The target is UreE from Alphaproteobacteria, an accessory protein that helps deliver nickel to urease. Its binding site here is a stretch of strands and neighbouring loops, where hydrophobic side chains lie beside charged ones. The binder is a helical miniprotein of 92 residues that meets this site mainly through its fourth and fifth helices and the loop between them.

Target sequence: MPYRSTEVLSSSAVDRAPLHRVTLTHDQRHLRRKLLHLENDDVVMLDLKEPVMLADGDLLVLEGGGYIEVKAAEEDLYEIRPRDRLHLIELAWHLGNRHLPAAVEEGRILIARDAVIRAMLEGLGAAVSDVVEPFQPLRGAYHGTGGHHHHGHHGDHHHYG

Starting binder: MSEEERQRERDRLRLLEVLARAMPSVPDPGVRRRVAEVLAEARGLSPRERLEVAAEILSEEDFDEILQYWDDEDAEVMLRIARQVHELRRRR

Modelled complex:
């Protein structure tokens, strides 16, 4: 039976067991419409009114009842460890200034691997190592959810969508 | 004939018109070129043959790109077409 979903709920919205899961990298989680492949080799027709950024644990509401849970796929990342909290803030500032997606946690930052960025971070005194983990970068003011959004202080820093 | 089978046939009949409407909105020039190839090669073919041409020319990634830029009415047709292509590829 084909699954169809027109609505997404955040993991904090319900406390229910999902019927199935779909595993997506972070690049695959900014969606409006897509044929998604479930872990059980079935498919879901995702058809949303507006684009959303799907987070780990988000639920796709199925027509006919039930939920599909979004799972963040493991990705090749750098783990960036600061000396202290101020250093963490400084590193996050540098990454944000370059518009790099970053998952900022209390004692570390995760980013996609890029040798040029690694060299910059090591030059700033960070400890950088390779990890394979789910990637859920922060959703900042620059990452609008209602379509394309231009930065106010640079104009459009990306191509039109 | 089941209602699902009738819907699949109707979707295939609309395949080329829906692709033609979507093409100007797709930003990737490679995807637009492949859509144009489907439109040219599938012209005059039966609904099933049109689906086969689309499956041969458009990749899964091409469908993903096309689907992001659709209006609501055509999106359901194209999502069902993407599912039919997925099913066709599993049989081969």
């Amino acid at each position: 039976m084909p699954y169809r979903s027109t609505e997404v709920l955040s993991s904090s919205a319900v406390d229910r067991a999902p019927l199935h899961r779909v595993t997506l990298t972070h690049d695959q989680r900014h969606l409006r419409r897509k044929l998604l492949h479930l872990e059980n080799d079935d498919v879901v027709m995702l058809d949303l009114k507006e684009p959303v950024m799907l987070a780990d644990g988000d639920l796709l509401v199925l027509e006919g009842g039930g939920y599909i849970e979004v799972k963040a796929a493991e990705e090749d990342l750098y783990e960036i460890r600061p000396r202290d909290r101020l250093h963490l803030i400084e590193l996050a500032w540098h990454l944000g200034n370059r518009h790099l997606p970053a998952a900022v946690e209390e004692g570390r930052i995760l980013i996609a691997r890029d040798a040029v960025i690694r060299a910059m971070l090591e030059g700033l005194g960070a400890a950088v190592s390779d990890v394979v983990e789910p990637f859920q970068p922060l959703r900042g003011a620059y990452h609008g959810t209602g379509g394309h959004h231009h930065h106010g202080h640079h104009g459009d820093h990306h191509h039109y969508g | 004939m089941s209602e699902e089978e009738r819907q699949r046939e109707r979707d295939r009949l609309r395949l080329l018109e829906v692709l033609a409407r979507a093409m100007p909105s797709v930003p990737d020039p490679g995807v637009r070129r492949r859509v144009a190839e489907v439109l040219a090669e599938a012209r005059g073919l039966s609904p099933r043959e049109r689906l086969e041409v689309a499956a041969e020319i458009l990749s899964e990634e091409d469908f993903d790109e096309i689907l992001q830029y659709w209006d609501d009415e055509d999106a359901e047709v194209m999502l069902r077409i993407a599912r039919q292509v997925h099913e066709l590829r599993r049989r081969r």

Every structure and outcome below comes from computation, and none has been measured in an experiment.

Q: Is D64E expected to increase the binder's affinity for the target?

A: No, a decrease is expected. Binder Asp64, on helix 4, lies against target Lys34 and forms a salt bridge with it, whereas the mutant cannot be placed reliably on the target. Glutamate keeps the charge, so its extra length may be the difficulty.

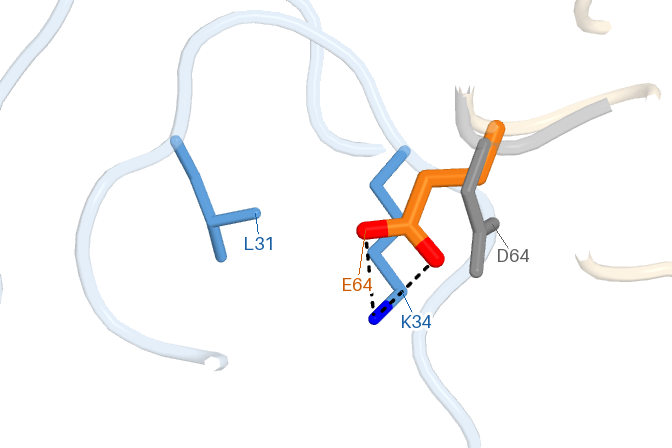
D64E beside target Leu31 and Lys34, with the old side chain gray, the new one orange and the target's residues blue. Only one of the repeated predictions is pictured each time, with dashes for its possible hydrogen bonds; only those that persist from model to model count as bonds in the text.

Q: Which way does the predicted affinity move with D72K?

A: Downward. Binder Asp72, on helix 5, forms salt bridges with target Arg32 and Arg33, and with lysine there the binding mode becomes uncertain. A positive charge is probably repelled by these arginines.

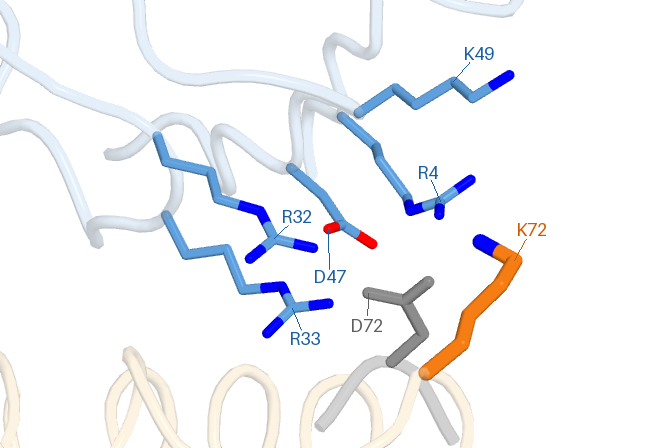
D72K with target Arg32, Arg33 and nearby charged residues.

Q: Would E60H together with R90E tighten or loosen the modelled grip?

A: Loosen it. Binder Glu60, on helix 4, rests against target His37 and hydrogen bonds to it, while Arg90, on helix 5, only grazes target Asp41. The mutant yields no dependable complex. Disturbing the His37 contact is a plausible cause, but the two edits cannot be separated.

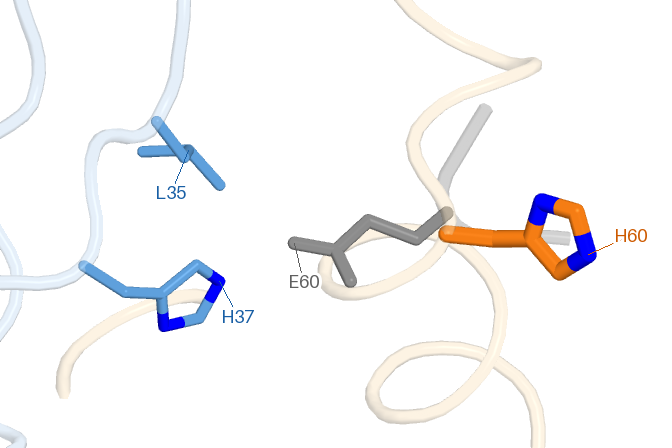
E60H beside target Leu35 and His37.

Q: Say the binder carries E60Y and D72Y. Gain, loss or no real change in predicted binding?

A: A large loss. Bulky, neutral rings replace the acids that engage target His37, Arg32 and Arg33, and no clear bound arrangement emerges. Either ring might fit poorly, or removing both charges may cost too much.

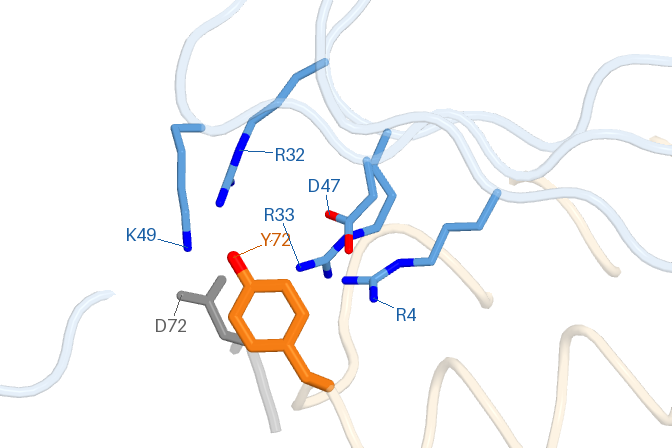
D72Y with target Arg4, Arg32, Arg33, Asp47 and Lys49.

Q: Are D72E and L79I together expected to raise the affinity?

A: No, a steep fall is expected. Binder Asp72 pairs with the target's arginines, and Leu79, on helix 5, nestles against target Lys34, Met45 and Asp47. The mutant's contacts are too uncertain to read. Both edits look conservative, which suggests that shape matters at one or both positions: glutamate is longer, and isoleucine branches closer to the backbone.

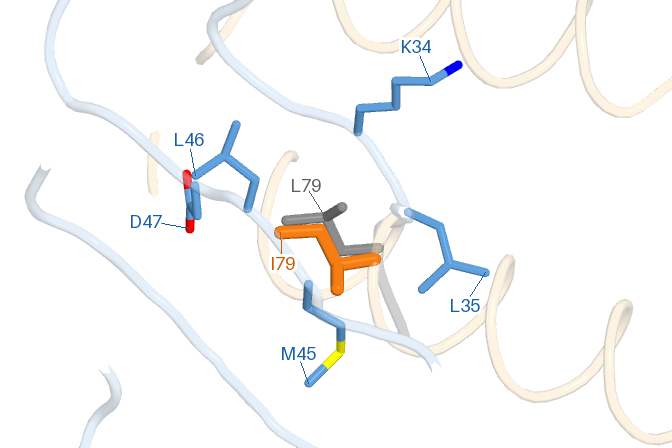
L79I laid onto the earlier design's pose, near target Lys34, Met45 and Asp47.

Q: In which direction do W70E and E76Q move the computed affinity?

A: Sharply downward. Binder Trp70, in the loop, makes a backbone hydrogen bond to target Arg33. Binder Glu76, on helix 5, forms a salt bridge with target Arg4, though it also sits near the like-charged Asp47. Losing that bridge or changing the loop could be responsible, but there is no trustworthy mutant complex to inspect.

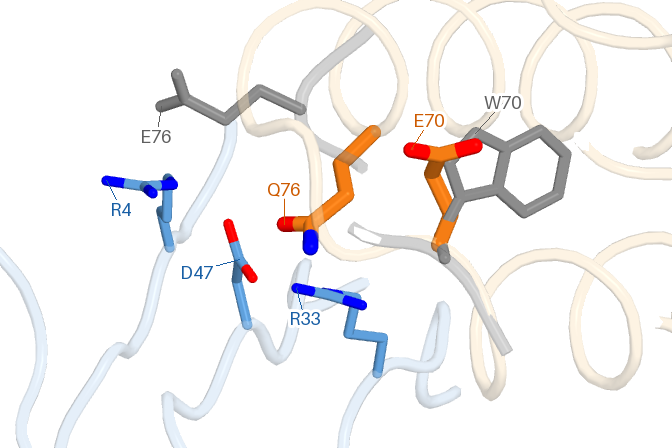
E76Q and W70E laid onto the earlier design's pose, with target Arg4, Arg33 and Asp47.

Q: Would P27Y with R83Y tighten or loosen the predicted hold on the target?

A: Tighten it, and this mutant replaces the start as the best design so far. On helix 5, binder Tyr83 keeps the arginine's contacts with target Pro2, Leu35 and Val43 and adds a hydrogen bond to the backbone of target Met1. An aromatic ring with a polar tip plausibly suits this hydrophobic patch. Binder loop position 27 makes no consistent contact before or after, although its contribution cannot be excluded.

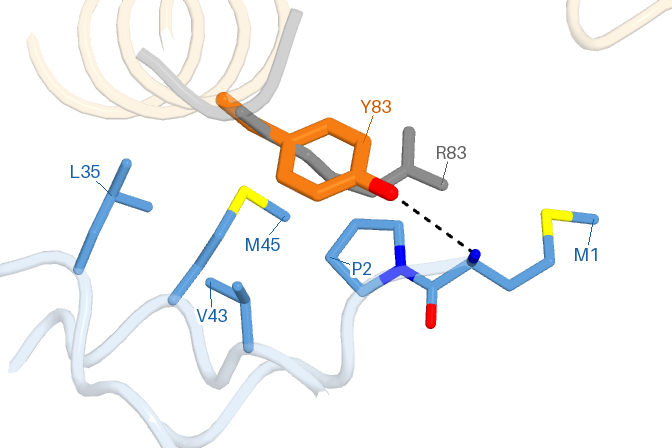
R83Y among target Met1, Pro2, Leu35, Val43 and Met45.

Q: Say D72P goes into this binder. Gain, loss or no real change in modelled binding?

A: No real change, so the edit is not kept. In this design binder Asp72 forms a salt bridge with target Arg33, which proline merely brushes. The bridge seems dispensable here, perhaps because proline sits comfortably near the start of a helix.

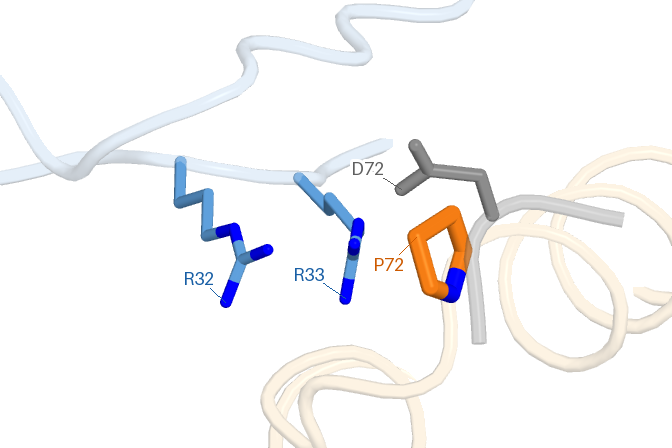
D72P beside target Arg32 and Arg33.

Q: Should we expect L79F and A82W to increase the affinity?

A: No, a decrease is predicted. Binder Phe79 keeps the leucine's partners and also reaches target Arg33 and Leu35. One turn along helix 5, Trp82 touches Leu35 as alanine did. Elsewhere, binder Asp72 gains a salt bridge to target Lys49, but Tyr83 loses touch with Leu35. The larger rings may crowd the patch.

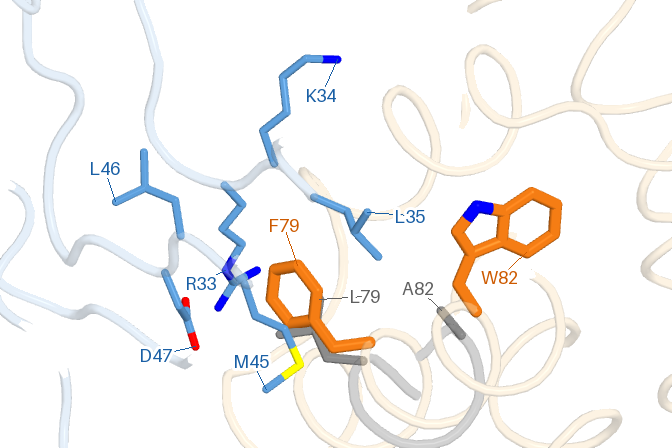
L79F and A82W against target Arg33, Lys34, Leu35, Met45 and Asp47.

Q: Where does the predicted affinity go with L79A?

A: Far downward. Binder Leu79 spans target Lys34, Met45 and Asp47, and with alanine the binder finds no convincing position. A methyl group probably leaves a gap in the middle of the interface.

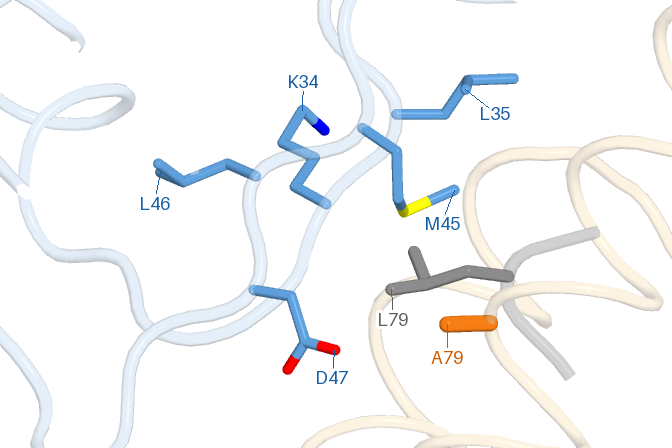
L79A facing target Lys34, Leu35, Met45, Leu46 and Asp47.

Q: Would E4R plus Y83Q strengthen or weaken the computed grip?

A: Weaken it. On helix 1, binder Glu4 leans on target Met1, whereas arginine there only skims target Pro2. Binder Gln83 still meets Pro2 and Leu35, but trades target Val43 for Met45 and lacks the hydrogen bond to Met1. A new salt bridge from binder Arg90 to target Asp42 does not make up the difference. Either edit could account for the decline.

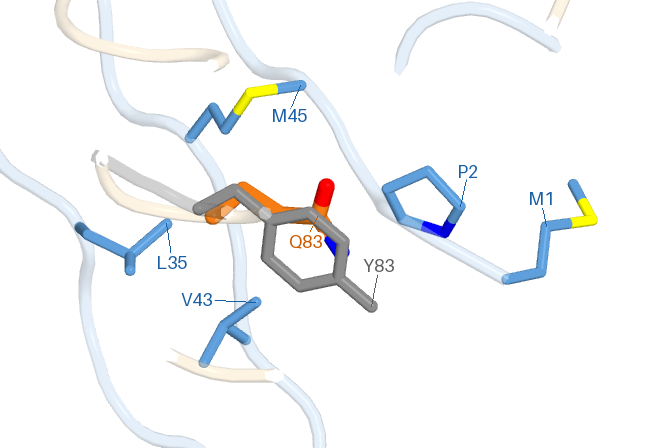
Y83Q with target Met1, Pro2, Leu35, Val43 and Met45.

Q: Suppose we introduce E60P and Y83M. Is the prediction a gain, a loss or no real change?

A: A heavy loss. The edits remove the binder side chains that hydrogen bond to target His37 and Met1, and the complex is no longer well defined. Proline may also distort helix 4, though neither edit is tested alone.

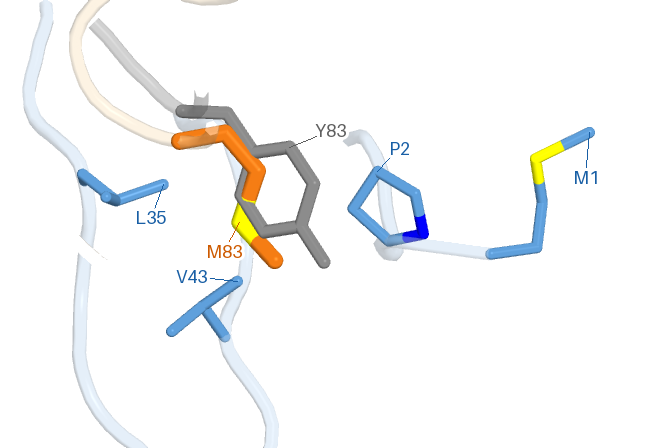
Y83M near target Met1, Pro2, Leu35 and Val43.

Q: Is W70L expected to increase the affinity for the target?

A: Yes, an increase is expected, and the edit joins the best design so far. Before the edit, binder Trp70 lies against target Arg32 and His148, while Leu70 instead makes a backbone hydrogen bond to target Arg33. Binder Glu76 now presses on target Arg4, and binder His86 picks up target Leu35 as Tyr83 lets go of it. Tryptophan makes the same kind of backbone bond in the starting design, so leucine probably helps indirectly, by letting the loop settle.

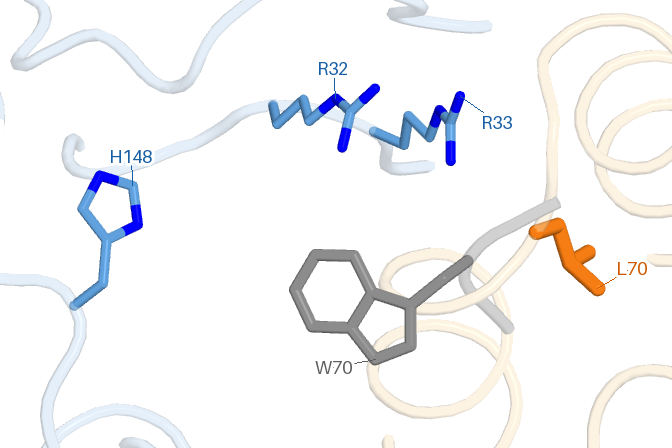
W70L beside target Arg32, Arg33 and His148.

Q: Which way does the modelled affinity move with Y69D and D72P?

A: Upward, and both edits are carried forward. In the binder's loop, Tyr69 has no lasting partner, but Asp69 rests on target His148. Pro72 again gives up the salt bridge to target Arg33. The binder shifts, its Gln68 backbone forming hydrogen bonds to target Arg32 and Arg33, and its Ala82 meeting target Leu35 in place of His86. D72P alone makes little difference in an earlier design, which points to Asp69 or to the combination of changes around the loop.

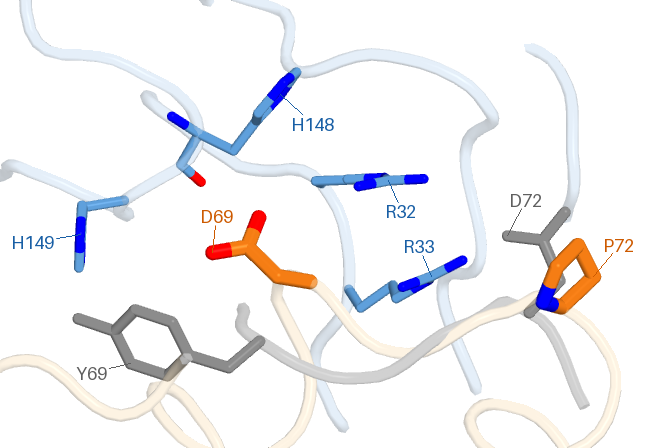
D72P and Y69D with target Arg32, Arg33, His148 and His149.

Q: Would E60K and D64E tighten or loosen the predicted grip?

A: Loosen it greatly. Binder Lys60 loses the glutamate's hydrogen bond to target His37 and finds no stable replacement. Binder Glu64 keeps the salt bridge to target Lys34 but not the aspartate's close packing. The binder shifts, drawing Tyr83 off target Leu35 and Glu76 away from target Asp47. D64E is also unfavorable alone, so both edits may contribute.

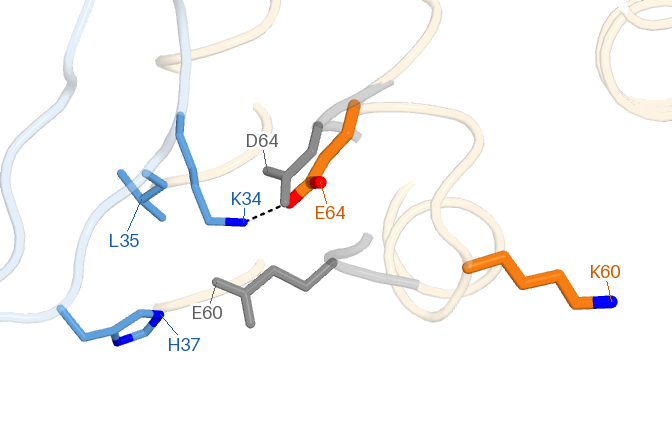
D64E and E60K beside target Lys34, Leu35 and His37.

The best design overall carries P27Y, Y69D, W70L, D72P and R83Y. It is predicted to bind far better than the start, with a confidently modelled interface.

Final binder: MSEEERQRERDRLRLLEVLARAMPSVYDPGVRRRVAEVLAEARGLSPRERLEVAAEILSEEDFDEILQDLDPEDAEVMLRIAYQVHELRRRR

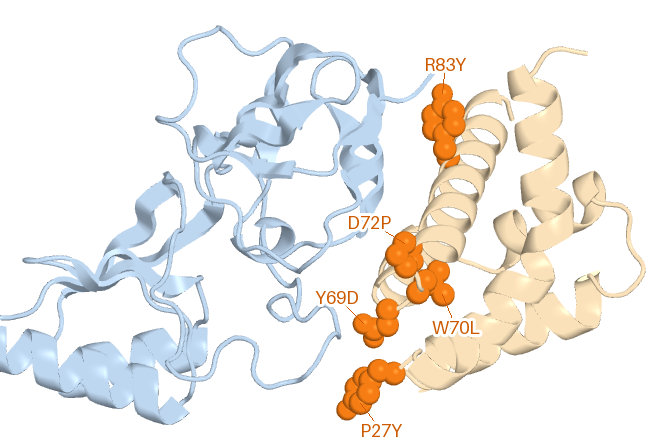
The whole final complex, with the target pale blue, the binder pale orange and the side chains that differ from the start as orange spheres.

Against this target, the predictions favor a closely fitted hydrophobic face on binder helix 5. That means leucine at 79 against target Lys34, Met45 and Asp47, a small alanine at 82 against Leu35, and tyrosine at 83 over Pro2, Leu35 and Val43. Around this face they favor acids, with binder Glu60 at target His37, the short Asp64 at Lys34, and Glu76 at Arg4. Around the loop they favor binder Asp69, Leu70 and Pro72, with the backbone engaging target Arg32 and Arg33.

The clearest things to avoid are alanine at binder position 79, lysine at 72 and glutamate at 64. The predictions also disfavor replacing Glu60 or Glu76, putting isoleucine at 79 or large rings at 79 and 82, and exchanging Tyr83 for glutamine or methionine, although that evidence comes only from paired edits.